User: The target is the cyanophycin synthase-like N-terminal domain-containing protein from Coriobacteriales.

Target sequence: MPEILDIQKVSVGPRYVTARVRVADDAPLTTDQDLIGTTRIYNLMPEICDHVCLGDEGSTFKDAMPSTELPHLFEHVAVELMARSGIGGDISCGRTREVEDGDGRTFEVQLDCPDDVLTIGALSSAEWMMQWAFANDPDEPEPNVDATAQGLAQLVASLSEQPEESSGTEEAESEAGSDEAEDMTNTEDE

Starting minibinder: NKAEIRFRIALIERILGLLKRAVEYDQEEFRKAAEEEERNKFRSVDAEIKALEELKKELEAELAQ

Computed backbone of the complex, before any changes:
């Protein structure tokens, strides 16, 4: 199954994640070129129609959804997944812009990043859902949006419970001079 | 149950795939943010890959039971 959207680069910052996304040459560039795929996304998450759309002329995504670029639809799918996860409070709509190089099929999608794993997971899950919708493979089961959002939330929570104790701790310990107190022994104590 | 475990594994696999092929952390922006504080949870790609692979192994072991 050829990939309809290719996430070429994801730049993670402390406040935002920016993804460069390219629409495959043989994929529809805009939603009006594939009503079946667009309808499959609508049936999956009709709530995106109520998103405020900052990068579009309409006041909500409902006005844009019938005829907008696939990366713009992808942005709203990712935003909805993050919103349903419940992490980070109210998630603002993202922003999608075409990259200026004349290719006509490459866009940057910027999302608020309340948590890097959540946001990367929302991007990868949105790519999966877009692929399901527009490749329309009858052998692929329909994605479960709520389960995906809750799975992202669970994953973020699991990773927070097990912080990487990494590395430097050991060195610090072995050297920490507290040790002097050690002459105080290896009793731990404090 | 096994179906739920497979779903969680598939989610992790999609995230790992994106991390390995496309993700970079903007070190300059993180350096600027470090002055403000403890958002040190943003780590390198390799650290996130390791954490997710460890969790995936745990889930795979559960699935095999």
């Amino acid at each position: 199954m050829p990939e309809i959207l290719d996430i070429q680069k994801v730049s993670v910052g402390p406040r935002y994640v920016t993804a460069r996304v390219r629409v495959a040459d043989d994929a529809p560039l805009t939603t009006d070129q594939d009503l079946i795929g667009t309808t499959r996304i609508y049936n999956l998450m009709p709530e995106i129609c109520d998103h405020v759309c900052l990068g579009d002329e309409g006041s909500t995504f409902k006005d844009a959804m019938p005829s907008t670029e696939l990366p713009h639809l992808f942005e709203h799918v990712a935003v909805e997944l993050m919103a349903r996860s419940g992490i980070g409070g109210d998630i603002s709509c993202g922003r999608t812009r075409e990259v200026e190089d004349g290719d006509g099929r490459t866009f940057e999608v910027q999302l608020d990043c309340p948590d890097d794993v959540l946001t990367i997971g929302a991007l990868s899950s949105a790519e999966w859902m877009m692929q399901w919708a527009f490749a329309n493979d009858p052998d692929e089961p329909e994605p479960n949006v709520d389960a995906t959002a809750q799975g992202l939330a669970q994953l973020v929570a699991s990773l927070s419970e097990q912080p990487e104790e990494s590395s430097g701790t050991e060195e610090a310990e072995s050297e920490a001079g507290s040790d002097e107190a050690e002459d105080m022994t290896n009793t731990e104590d404090e | 149950n096994k179906a739920e475990i497979r779903f969680r594994i598939a989610l992790i696999e999609r995230i790992l795939g994106l991390l390995k092929r496309a993700v970079e952390y903007d070190q300059e922006e993180f350096r600027k943010a470090a002055e403000e504080e403890e958002r040190n949870k943003f780590r390198s790609v390799d650290a996130e890959i390791k954490a997710l692979e460890e969790l995936k192994k745990e889930l795979e072991a559960e699935l095999a039971q």

Every structure and effect on binding here is a computational prediction, not a measurement.

Are the binder mutations A22→Q, D26→W and E48→D harmful or helpful?

Reply: Harmful, the prediction suggests. The binder shifts, and its positions 22, 24 and 26 lose backbone hydrogen bonds to target V10 or V12. That probably loosens the pairing between binder and target strands. The starting design stays the parent.

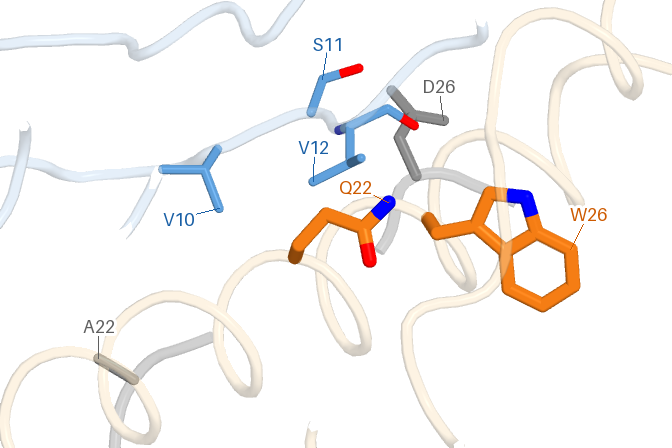
A22→Q and D26→W near target V10, S11 and V12, with the old binder overlaid on the new pose, old side chains gray, new ones orange and target residues blue. In every panel, a dashed line is a polar contact in that particular model; a bond that most other predictions lack is treated as absent in the text.

User: What are F7→E and E24→K likely to do to binding?

Reply: Likely nothing, so the parent stays. Position 7 stops touching target A147 and T148, but K24 keeps the strand's backbone bonds, which need no particular side chain.

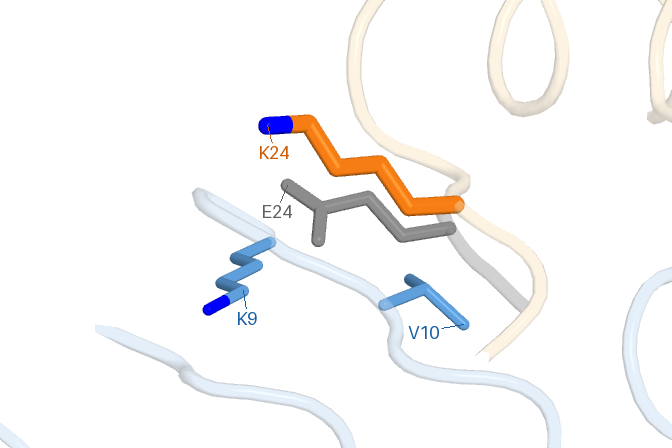
E24→K beside target K9 and V10.

User: Do L18→A, L19→F, R21→I and Y25→F strengthen the binder's hold?

Reply: No, predicted binding gets weaker. Alanine is too short to fill L18's place among target I7, V10, L123 and S124. The salt bridge to target E127 and the tyrosine's hydrogen bond to target D116 also go, apparently outweighing F19's new contact with target V117.

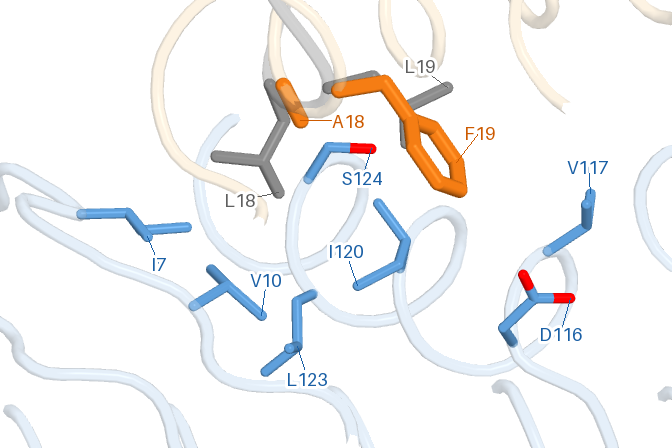
L18→A and L19→F among target I7, V10, V117, I120, L123 and S124.

User: F7→V, R8→M, E24→T and F30→Y: keep or toss, binding-wise?

Reply: Keep; predicted binding improves, making this candidate the parent. M8 trades a hydrogen bond to target Q154 for nonpolar contact with target L155, and Y30 adds a hydrogen bond to the backbone of target G13. V7 still touches target A147, and T24 preserves the strand pairing. No single mutation can take the credit.

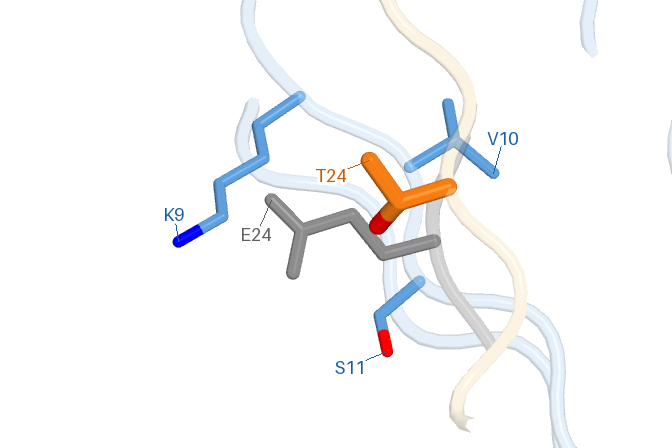
E24→T beside target K9, V10 and S11.

User: Are M8→I and Y30→F harmful or helpful?

Reply: Neither, by the prediction, so the parent stands. I8 adds contact with target G151, while F30 gives up the bond to target G13 and touches target V12. The tyrosine hydroxyl seems dispensable in this combination.

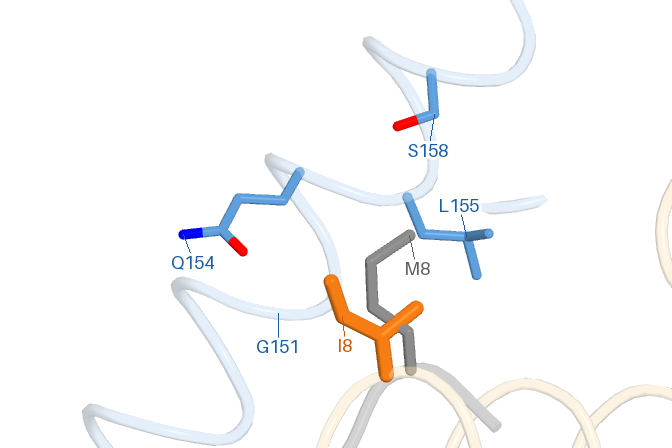
M8→I near target G151, Q154 and L155.

User: What are E4→Q, R39→L and A47→S likely to do to binding?

Reply: Enhance it, the model predicts, and this becomes the parent. Q4's neutral amide hydrogen-bonds to target Q154, where glutamate has no lasting contact. Positions 39 and 47 have no stable target partner before or after, so contacts don't explain any part they play.

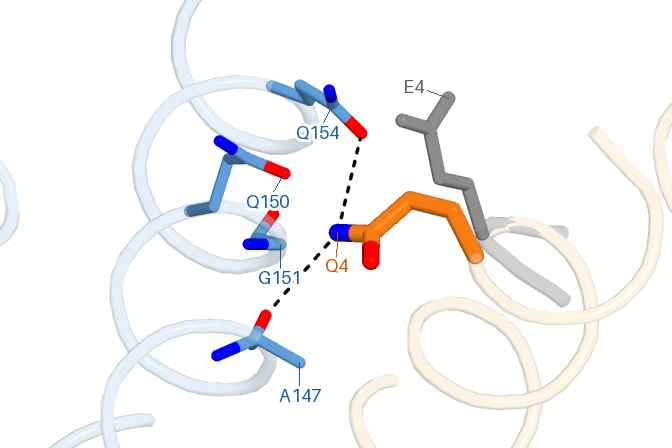
E4→Q near target A147, Q150, G151 and Q154.

User: Do R21→L, L52→W and L55→H tighten the hold on the target?

Reply: No, predicted binding gets much weaker. Leucine cannot reproduce R21's salt bridges to target D6 and E127 or its hydrogen bond to the backbone of target I7. W52 adds contact with target V117, and H55 loses target S158. Removing the charge is a plausible cause, though not isolated.

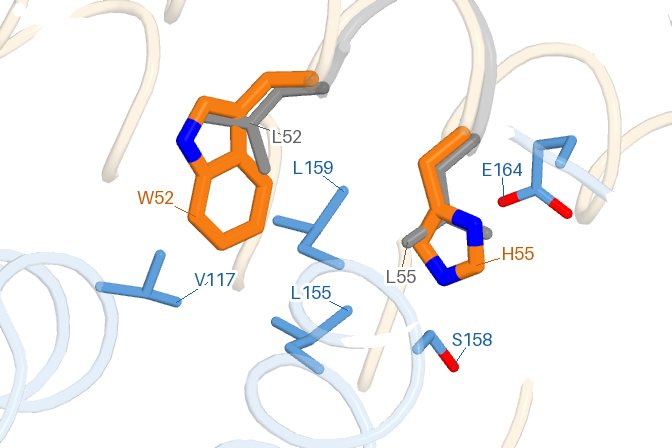
L55→H and L52→W near target V117, L155, S158 and L159.

User: I12→V, R43→S and L52→H: keep or toss?

Reply: Toss; modelled binding worsens. V12 still meets target L155, but H52 leaves it for target V117, and S43 drops the salt bridge to target D116. Polar histidine may suit this greasy patch poorly.

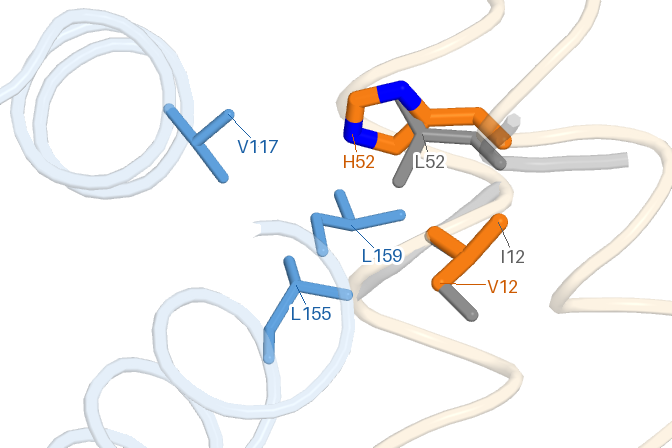
L52→H and I12→V near target V117, L155 and L159.

User: Are L18→N, Y25→E, E37→D and A51→V harmful or helpful?

Reply: Harmful, as modelled. N18 hydrogen-bonds to target S124 but abandons leucine's nonpolar contacts. E25 loses the bond to target D116, and the shorter D37 no longer pairs with target R15. V51's closer contact with target L159 apparently cannot compensate.

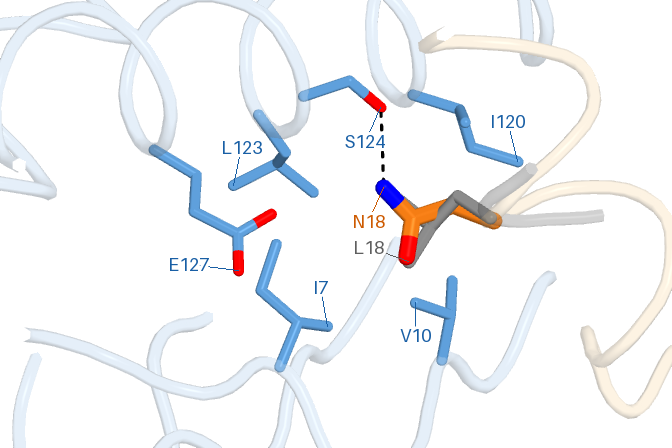
L18→N among target I7, V10, I120 and S124.

User: What should I expect from V23→S, E37→I and L52→F?

Reply: Expect diminished binding. S23 only grazes target V10, which valine rests against, and I37 cannot form the salt bridge to target R15. F52 swaps target L155 for V117. Meanwhile, binder I15 and L18 lose target I120, hinting at a poorer fit.

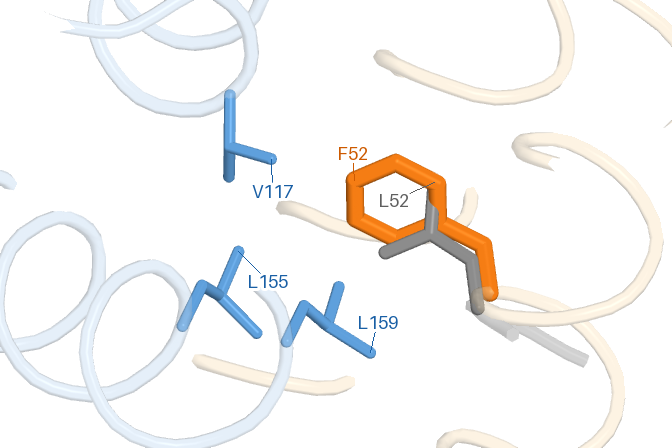
L52→F near target V117, L155 and L159.

User: Do L11→R, L19→M, D26→E and R43→S strengthen the hold?

Reply: No, predicted binding stays roughly where it is, and the parent remains. R11 lies against target G151 and L152 as leucine does, presumably using its nonpolar stem. M19 settles onto target I120 and E26 hydrogen-bonds to target S11, perhaps offsetting the loss of R43's salt bridge.

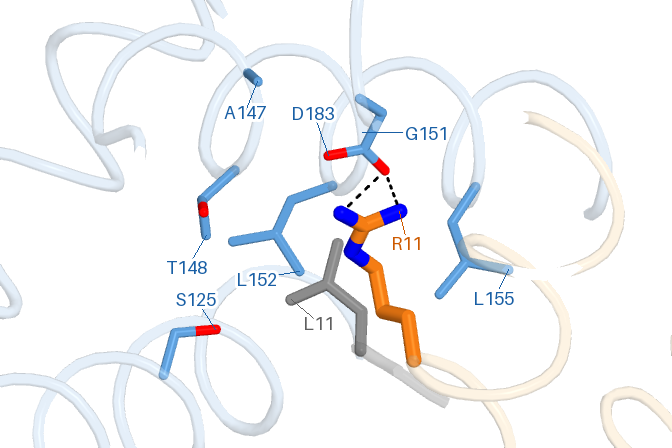
L11→R near target T148, G151 and L152.

User: L11→N and E48→S: keep or toss?

Reply: Keep; computed binding improves, and this candidate becomes the parent. N11 retains contact with target L152 and hydrogen-bonds to the backbone of target T148. S48 removes a negative charge near target D116, probably easing repulsion. The binder also repositions, with its N40 bonding to the backbone of target G13 and D116. Either mutation, or both, could be responsible.

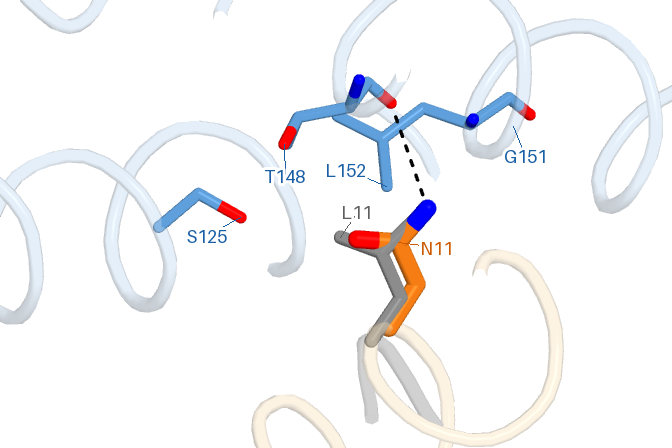
L11→N near target S125, T148, G151 and L152.

User: Are E38→Y and K41→L harmful or helpful?

Reply: Very harmful, according to the prediction. The parent's K41 forms a salt bridge with target D115, hydrogen-bonds to target D116 and S160, and lies along target V156 and L159. L41 keeps none of this, and Y38 loses target P14. Lysine's long stem and charged tip seem well matched to that mixed surface.

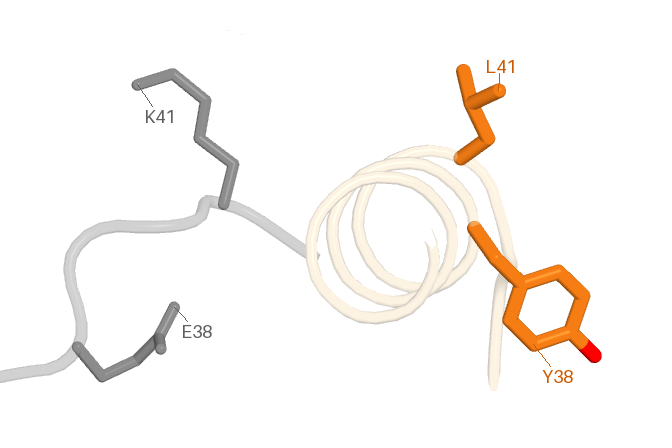
K41→L and E38→Y, with the old binder overlaid on the new pose and no target residue near enough to draw.

User: What are I12→V, R21→H, E37→Y and F42→N likely to do?

Reply: Sharply diminish predicted binding. N42 loses phenylalanine's hydrophobic contacts with target V117 and L159, along with a backbone bond to target D116. The salt bridges to target E127 and R15 also vanish, though V12 still touches target L155. Several anchors seem to fail together.

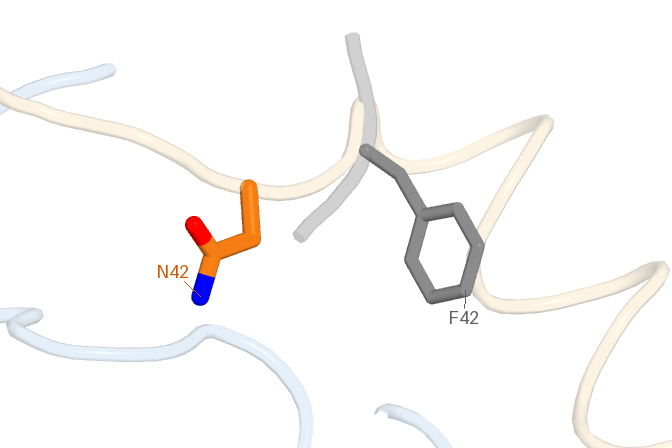
F42→N, with the old binder overlaid on the new pose and no target residue within drawing range.

User: Do I12→R, R21→K, T24→S and E29→N strengthen the hold?

Reply: No, modelled binding gets far weaker. K21 keeps the positive charge yet misses target E127, and S24 loses the strand pairing as the binder moves. R12 still touches target L155, but may fit that nonpolar surface badly. Position 29 has little contact to lose.

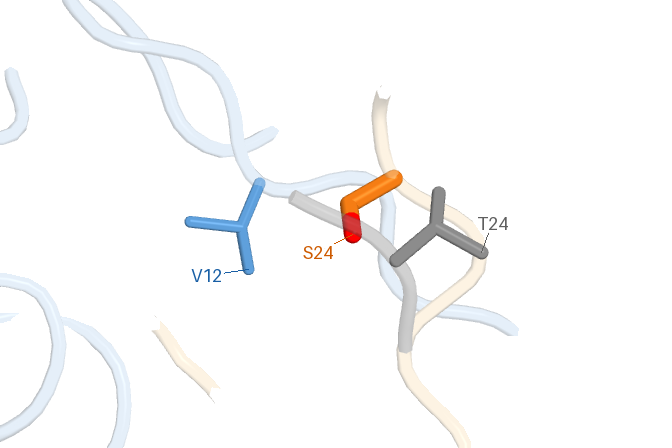
T24→S near target V12, with the old binder overlaid on the new pose.

User: E37→A, K41→L and F42→M: keep or toss?

Reply: Toss; predicted binding worsens greatly. These loop positions all let go of the target, giving up salt bridges to its R15 and D115 and contact with its V117 and L159. Hydrophobic side chains alone apparently cannot hold the loop there.

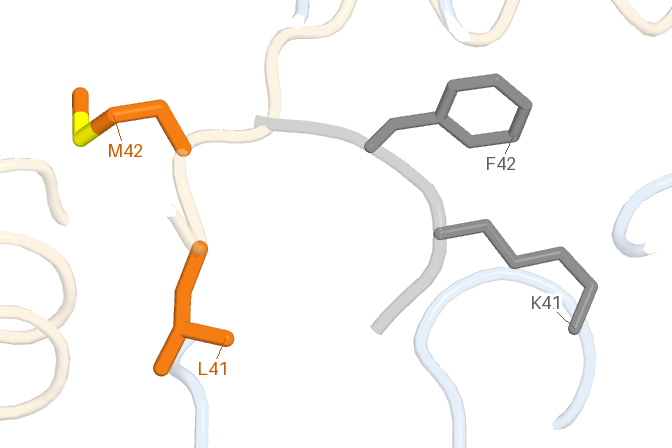
K41→L and F42→M, with the old binder overlaid on the new pose and no target residue close enough to show.

User: Are N11→L, F42→E and K50→E harmful or helpful?

Reply: Harmful, the model suggests. L11 lacks asparagine's bond to target T148. E42 loses phenylalanine's contacts, plausibly because an acid suits neither the target's nonpolar V117 and L159 nor its acidic D116. Position 50 stays out of steady contact.

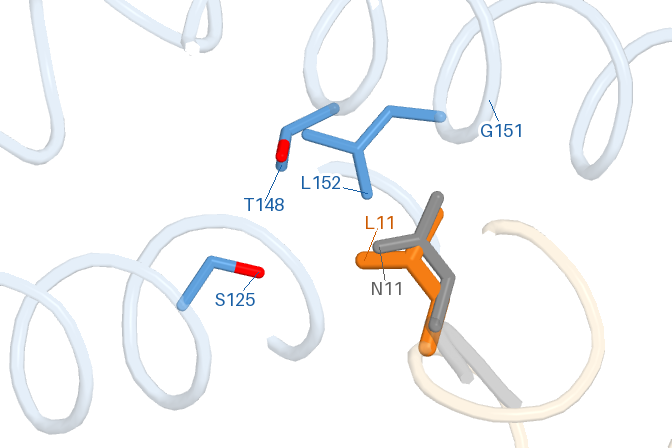
N11→L near target S125, T148, G151 and L152.

User: Which design comes out best, and what does this target want?

Reply: The best carries E4→Q, F7→V, R8→M, L11→N, E24→T, F30→Y, R39→L, A47→S and E48→S. It is predicted to bind far better than the starting design, with a confidently modelled interface.

Final sequence: NKAQIRVMIANIERILGLLKRAVTYDQEEYRKAAEEEELNKFRSVDSSIKALEELKKELEAELAQ

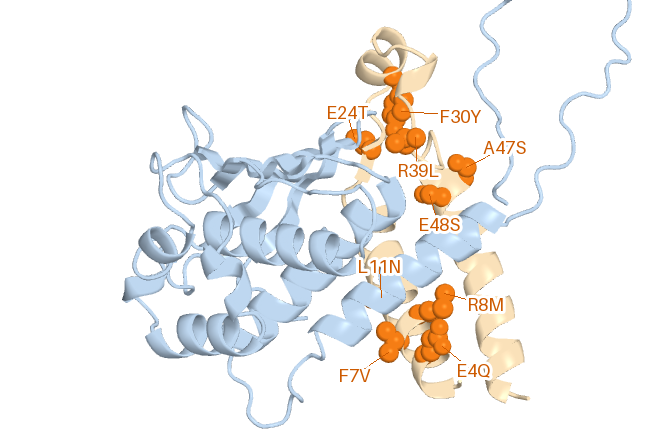
The whole final complex, with the target pale blue, the binder pale orange and side chains that differ from the start as orange spheres.

Because the mutations come in groups, preferences at single positions are inferences. On the binder's first helix, the predictions favor leucine at 18 against target I7, V10 and L123, arginine at 21 facing target E127, and nonpolar residues at 8 and 12 against target L155. Position 11 is more tolerant, with asparagine offering a hydrogen bond to the target's backbone.

They also favor intact backbone pairing between binder residues 22 to 26 and target V10 and V12, with binder Y25 bonding to target D116. In the binder's loop, E37 and K41 complement target R15 and D115, while aromatic F42 covers target V117 and L159. Binder leucines 52 and 55 suit the patch around target L155 and L159.

The predictions argue against a small or polar residue at binder position 18, a ring at 52, replacing R21, K41 or F42, and, more tentatively, an acid at 48 near target D116.